Researcher: The binder covers a surface made mostly of beta strands and their connecting loops on the cell shape determination protein CcmA, from a Marinimicrobia bacterium.

The target sequence is: MMFQSKNSSGMLTSIISKDVEINGDINISGDILIYGKISGNIQSTGIINTAQGSSVDGDIKAKKIFISGSINGNLDIMNKAIIESTGQLSGNIKAAIITIEEGAHFDGMCNMLKSSNESTVKKITAL

The starting minibinder, 85 residues long, is: NPPPSARRRRLSLEMSLEDDSRAVARVRLPDGRELTFYALRIEASSSNQRAALDELAQAEQDPARLRRLGAKLLRDFGLEVIGVQ

The two are predicted to dock like this:
Amino acid sequence: MMFQSKNSSGMLTSIISKDVEINGDINISGDILIYGKISGNIQSTGIINTAQGSSVDGDIKAKKIFISGSINGNLDIMNKAIIESTGQLSGNIKAAIITIEEGAHFDGMCNMLKSSNESTVKKITAL
Amino acid sequence: NPPPSARRRRLSLEMSLEDDSRAVARVRLPDGRELTFYALRIEASSSNQRAALDELAQAEQDPARLRRLGAKLLRDFGLEVIGVQ
């Protein structure tokens, strides 16, 4: 069962509340905010935000990811991956742009990918 | 007006490729200055498990130390620094 909310941009956003624990894979057409715990792989066509205190044990595919919680798994990100100051990642990152804030914990390898043929110049944008 | 605590920005490191062999890394310092590292992509060796950005922040007022620590950190990401601005 998926719960979605809209923001002012018209994009749909799913929210996994703090008390929720999911065992299984998640496929989302759109964005997701994760406050709870997920054991399984996540595939999103949009932006994933993991909140402080959240945990994901599994691999993630997304367009962008903002990490303030804990992730144990590999990331395959089309555009930008940001590990924020409270974020923790054990695993490898593939992304076109990788940003790591002071305080973040990252244990793994980075594999930067070329941008799509739309642009080879990287944009510096965070959500 | 932002609150005074908003002026305590955390240091950040952003990395991206310009092409198959060249990369750019930008270190944004807590005081708002930005250092740009130009690097060659080298073959990624084994794992590099950590970013030690605290050391860079502690060297905020020491340009030579920032350059050395930045180059050392970026080598862990498979980037051999060839210039800094």

How do they meet?

Modeller: All structures and outcomes here are computed predictions, with no binding measurements behind them. Residues I mention from 80 upward are the target's, and lower numbers are the binder's. The binder's first strand pairs its backbone with target Ile98 and Ile100, while Glu14 forms a salt bridge with Lys80. Phe77, in the second helix, rests against a hydrophobic patch of target Ile100, Phe106 and Cys110.

Researcher: Say we put alanine in place of Gln49. Gain, loss, or no real change?

Modeller: A large predicted loss. Gln49, in the first helix, only grazes target Phe106, yet the variant has no reliable docking position. So faint a contact doesn't explain the drop.

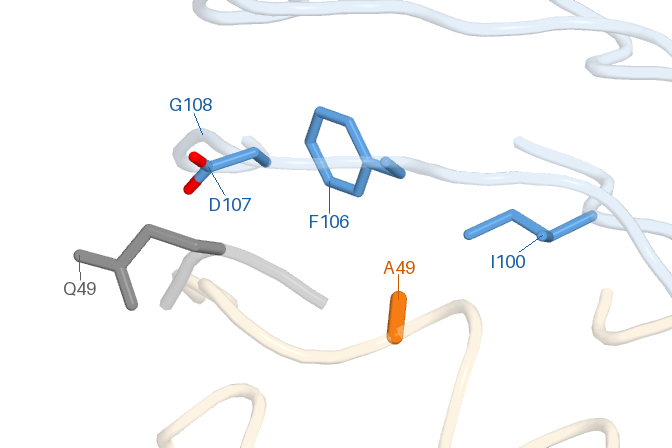
Alanine in place of Gln49, overlaid on the parent's pose near target Phe106, with the old side chain gray, the new orange and target residues blue. The close-ups each come from a single predicted structure, whose polar contacts are dashed; the discussion ignores those that don't recur across predictions.

Researcher: What would you anticipate from glutamate in place of Gln49?

Modeller: A steep predicted decline, again without a dependable pose. Negative charge near target Asp107 might be unwelcome, but that cannot account for alanine's result.

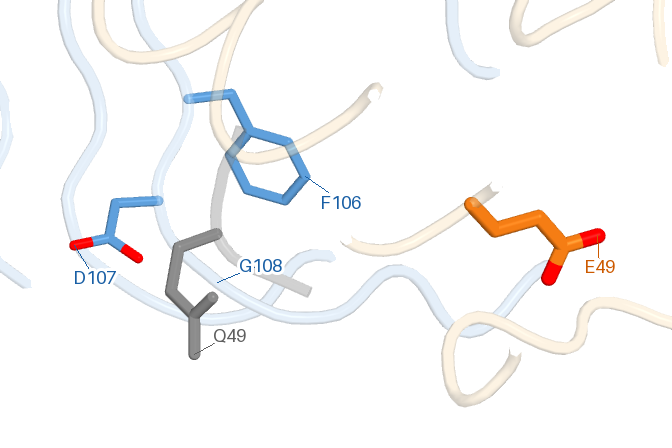
Glutamate in place of Gln49, overlaid near target Phe106, Asp107 and Gly108.

Researcher: Does alanine in place of Asn48, with leucine in place of Asp54, favour binding or disfavour it?

Modeller: Strongly disfavours it, in the model. Loop residue Asn48 brushes target Phe106, and helical Asp54 sits near the similarly charged Glu102. Removing repulsion sounds helpful, but the pose becomes uncertain, and neither mutation can be singled out.

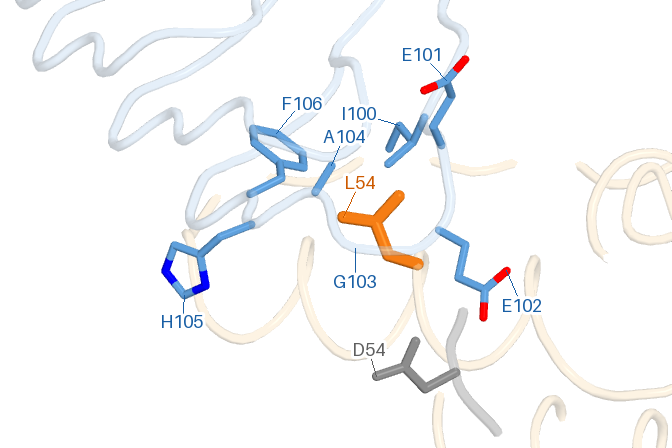
Leucine in place of Asp54, overlaid beside target Ile100 through Phe106.

Researcher: Gain or loss with glutamine in place of Glu14 and aspartate in place of Glu18?

Modeller: A large predicted loss, with no trustworthy placement. Both lie in the first strand, where Glu18 has no stable partner. Neutral glutamine cannot keep Glu14's salt bridge to target Lys80, which may contribute.

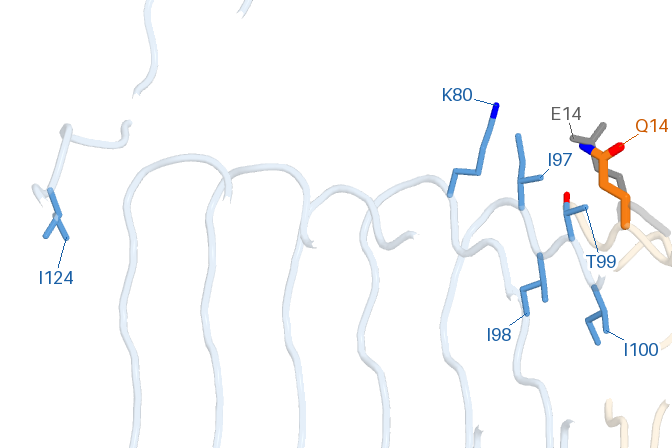
Glutamine in place of Glu14, with target Lys80, Ile97 and Thr99.

Researcher: What do you expect from alanine in place of Arg28 and proline in place of Ala57?

Modeller: A predicted decline. Position 28, in the second strand, makes no lasting contact either way, and position 57 loses its light touch on target Glu102. Hydrogen bonds to Phe106 and Glu102 appear elsewhere, but Asp20's salt bridge to Lys114 goes. Proline may also strain the first helix.

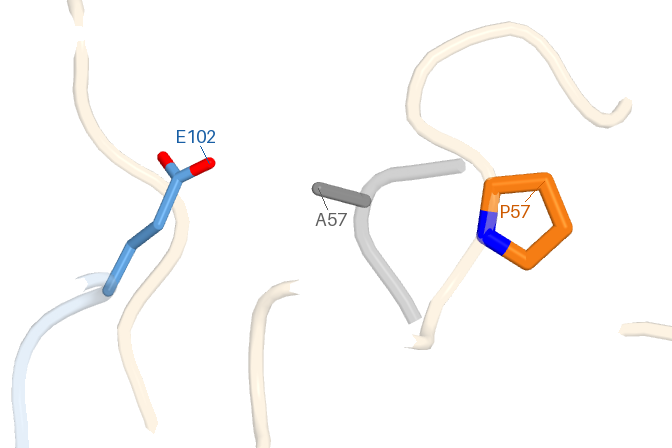
Proline in place of Ala57, with target Glu102.

Researcher: Does valine in place of Ser47 favour binding or disfavour it?

Modeller: Favours it, by prediction, and this variant becomes the parent for further mutations. Serine in this loop only skims target Met109. Valine nestles against Phe106 and forms a backbone hydrogen bond with Gly108, while Gln49 gains one with Phe106. Its branched, strand-friendly side chain probably helps align the loop with the target strand.

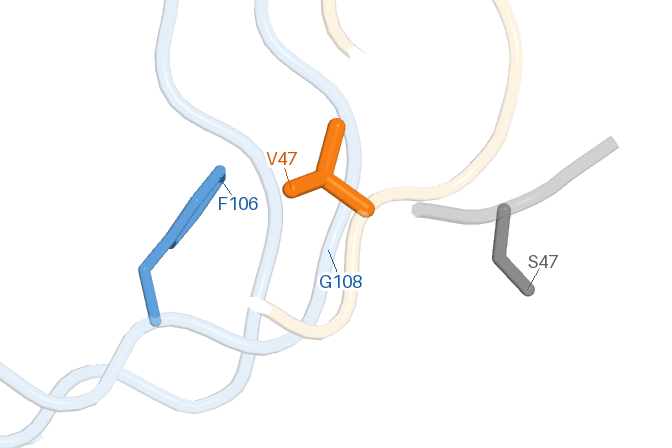
Valine in place of Ser47 beside target Phe106 and Gly108, with the old binder overlaid on the new pose.

Researcher: Say this parent gets alanine in place of Gln49. Gain or loss?

Modeller: A predicted gain, and it is kept. Alanine retains the backbone bond to target Phe106 and also packs against that residue, while Arg50 gains a hydrogen bond to Gly103. The same mutation was harmful earlier, so a small side chain seems to pay off once Val47 holds this segment in place.

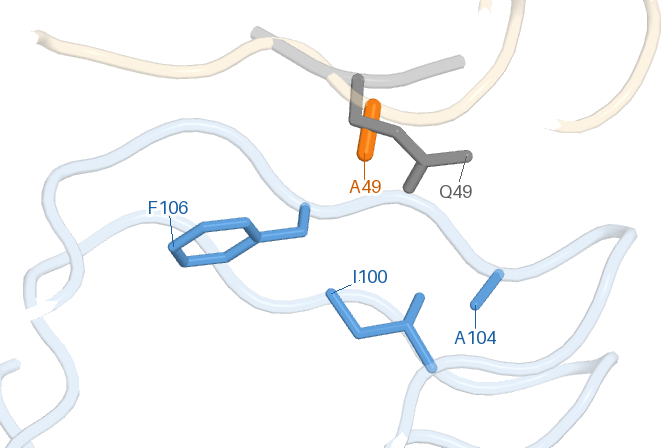
Alanine in place of Gln49, with target Ile100, Ala104 and Phe106.

Researcher: What would follow from methionine in place of Arg26 and tyrosine in place of Val47?

Modeller: A decline in predicted binding. Position 26, in the second strand, stays out of steady contact. Tyrosine gives up valine's hold on target Phe106 and Gly108, and Ala49 loses its backbone bond. The ring may be too bulky here.

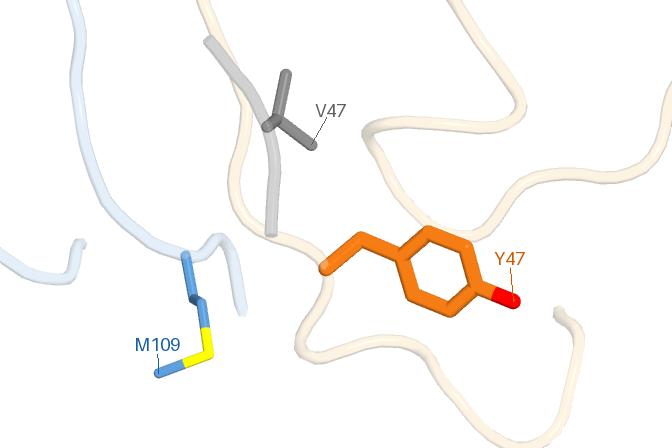
Tyrosine in place of Val47 near target Met109, with the old binder overlaid.

Researcher: Is binding favoured or disfavoured by lysine in place of Arg10 and valine in place of Glu18?

Modeller: Neither, the prediction suggests, so the parent stays. Lysine preserves the loop's positive charge and its contacts with target Ser85 and Glu102. Val18 reaches Ile124, but Arg41 loses a hydrogen bond to Met112.

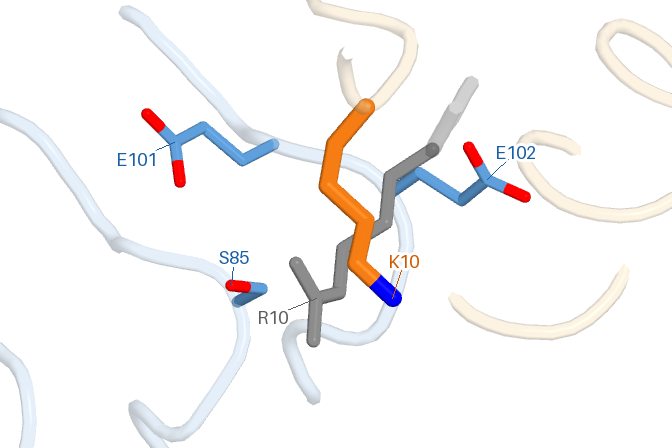
Lysine in place of Arg10, with target Ser85, Glu101 and Glu102.

Researcher: Take valine in place of Leu17 and lysine in place of Ser45. Gain, loss, or no real change?

Modeller: A computed gain, and both carry forward. Like leucine, Val17 in the first strand lies against target Met112, Leu113 and Lys114, though a backbone bond to Ala96 drops out in this comparison. Loop position 45 still just brushes Gly108 and Met109. These contacts leave the gain unexplained.

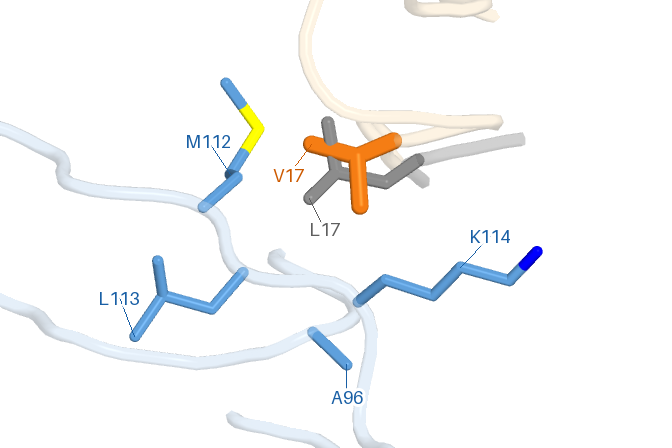
Valine in place of Leu17, with target Ala96, Met112, Leu113 and Lys114.

Researcher: What would you anticipate with methionine in place of Ala57?

Modeller: A sharp predicted decline. Alanine sits at the fringe of target Glu102, and with methionine the binder finds no convincing pose. Together with the proline variant, this suggests the position suits a small, helix-friendly residue.

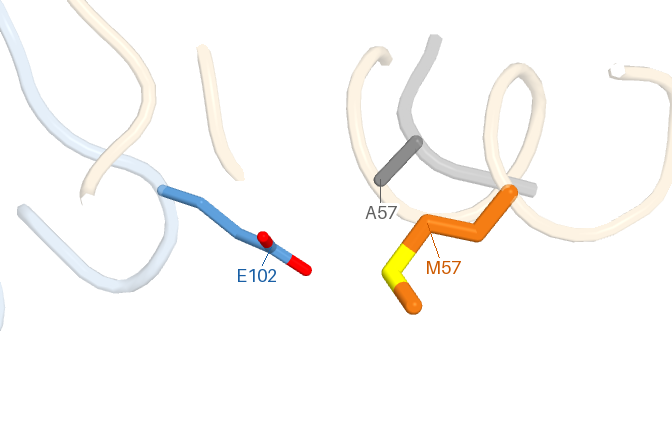
Methionine in place of Ala57, overlaid near target Glu102.

Researcher: Do valine in place of Ser12 and arginine in place of Ser46 favour binding or disfavour it?

Modeller: They favour it in the model, and both join the parent. Where Ser46 hardly reaches the target, arginine extends from the loop to form a salt bridge with Asp107 and lean on Gly108. In the first strand, Val12 touches Glu101 less than serine does. The charge pair is a plausible cause, but no variant isolates it.

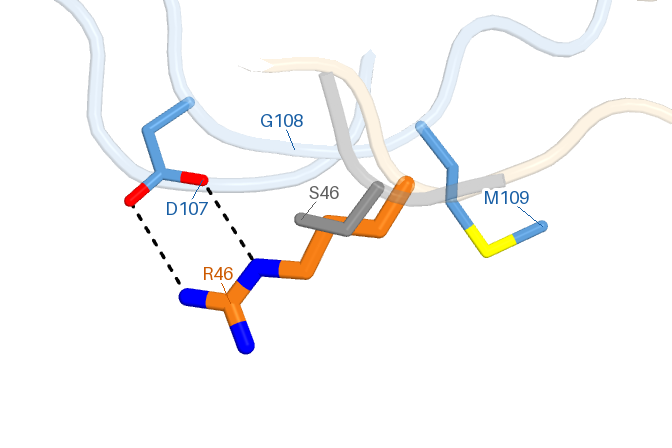
Arginine in place of Ser46, with target Asp107, Gly108 and Met109.

Researcher: Say we introduce proline in place of Val47 and arginine in place of Asn48. Gain or loss?

Modeller: A large predicted loss. The binder shifts, neither new loop residue keeps a stable contact, and Arg46 parts from target Asp107. Proline lacks a backbone amide hydrogen, which could undermine the pairing with Gly108.

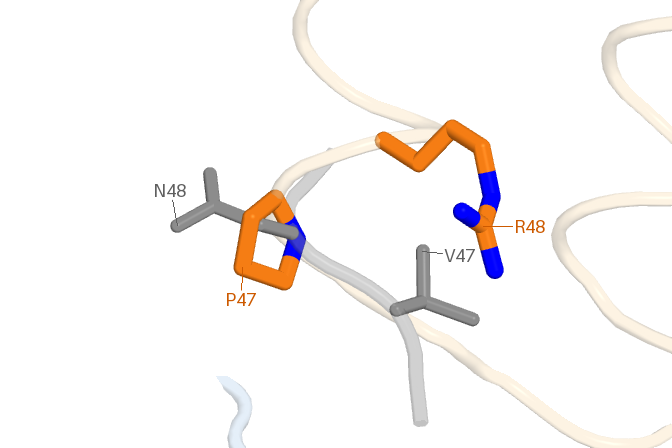
Proline in place of Val47 and arginine in place of Asn48, with the old binder overlaid.

Researcher: What do you expect of phenylalanine in place of Leu11 and asparagine in place of Glu18?

Modeller: A steep computed decline. Loop position 11 keeps its hydrogen bonds and packing with target Glu102. Position 18 loses a glancing contact with Lys114, and Arg10 and Ala57 ease away from Glu101 and Glu102, respectively. Such modest changes don't explain the size of the fall.

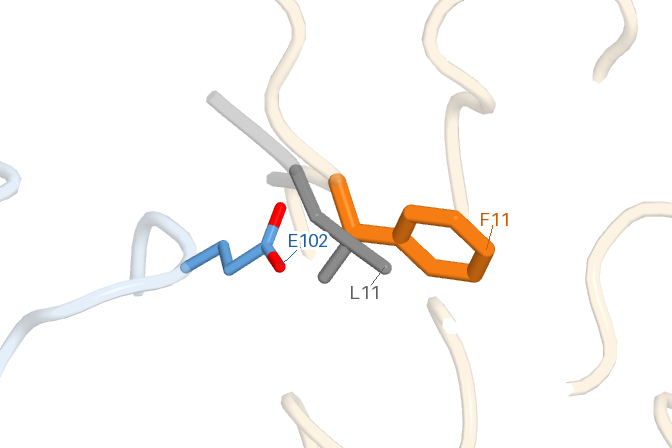
Phenylalanine in place of Leu11, with target Glu102.

Researcher: Does lysine in place of Ala49 favour binding or disfavour it?

Modeller: Strongly disfavours it, by prediction. The backbone bond to target Phe106 survives, but Arg50 loses its bond to Gly103, and Leu53 rather than Ala57 presses on Glu102. A long side chain may nudge the helix, consistent with alanine beating glutamine once Val47 is present.

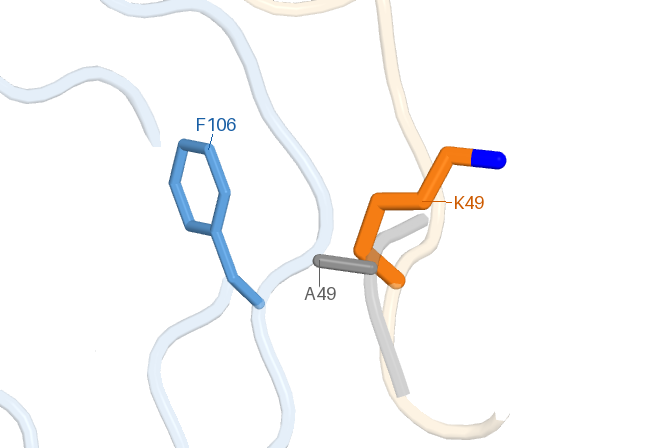
Lysine in place of Ala49, with target Phe106.

Researcher: Gain or loss from leucine in place of Val17 and leucine in place of Phe77?

Modeller: No real change is predicted, so the parent stands. Leu17 keeps the packing but lacks the backbone bond to target Ala96 that valine makes in this parent. Leu77 only skims the hydrophobic patch that phenylalanine covers. The contacts don't show why this costs so little.

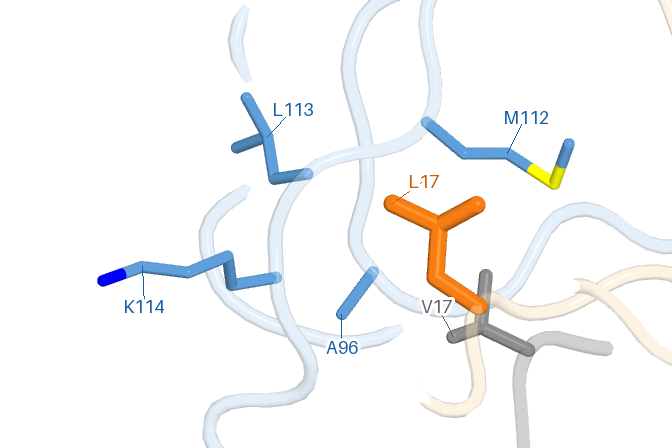
Leucine in place of Val17, with target Ala96, Met112, Leu113 and Lys114.

Researcher: What would you anticipate from leucine in place of Val17 with proline in place of Val47?

Modeller: A large predicted decline. Proline still meets target Phe106, but the binder moves, and backbone bonds to Gly108, Phe106 and Ala96 disappear. Both variants containing Pro47 fare badly, which casts suspicion on it, although it never appears alone.

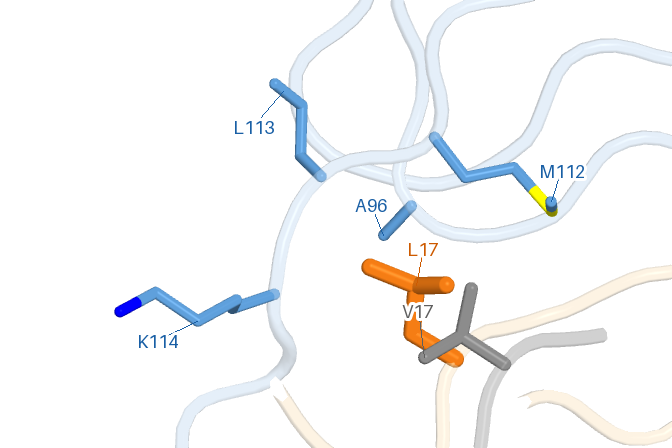
Leucine in place of Val17, beside target Ala96 and Met112 through Lys114.

Researcher: Does serine in place of Ala44 favour binding or disfavour it?

Modeller: Neither, it seems from the model, and it isn't kept. Alanine in this loop grazes target Met109 and Cys110, whereas serine hydrogen-bonds to the Cys110 backbone. That bond may merely repay the cost of taking a hydroxyl out of water.

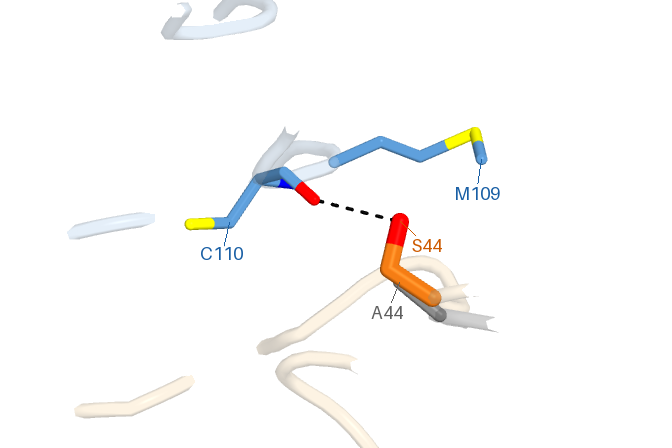
Serine in place of Ala44, with target Met109 and Cys110.

Researcher: Which design comes out best overall?

Modeller: The one carrying Val12, Val17, Lys45, Arg46, Val47 and Ala49. It is predicted to be far better than the start, with a confidently modelled interface.

Its sequence is: NPPPSARRRRLVLEMSVEDDSRAVARVRLPDGRELTFYALRIEAKRVNARAALDELAQAEQDPARLRRLGAKLLRDFGLEVIGVQ

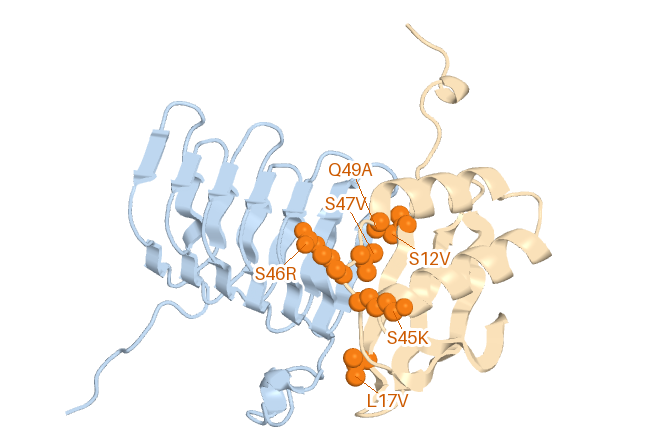
The final complex, with the target pale blue, the binder pale orange and side chains that differ from the start as orange spheres.

Researcher: So what does this target want from a binder?

Modeller: The predictions favour backbone pairing along two stretches. Binder Leu11, Leu13, Met15 and Val17 follow the target from Glu102 to Ala96, with an acid at 14 facing Lys80 and hydrophobic side chains at 15 and 17 against Met112. Binder positions 47 and 49 pair with target Gly108 and Phe106, best with compact, branched valine at 47 and, given that, alanine at 49. Around them, Arg46 offers positive charge to Asp107, Arg50 bonds to Gly103 and His105, and Phe77 covers the hydrophobic patch, though leucine seems tolerable there.

The predictions argue against lysine at 49 and methionine at 57. Less certainly, since these come in paired mutations, they discourage proline or tyrosine at 47, proline at 57, phenylalanine at 11 and removing the charge at 14.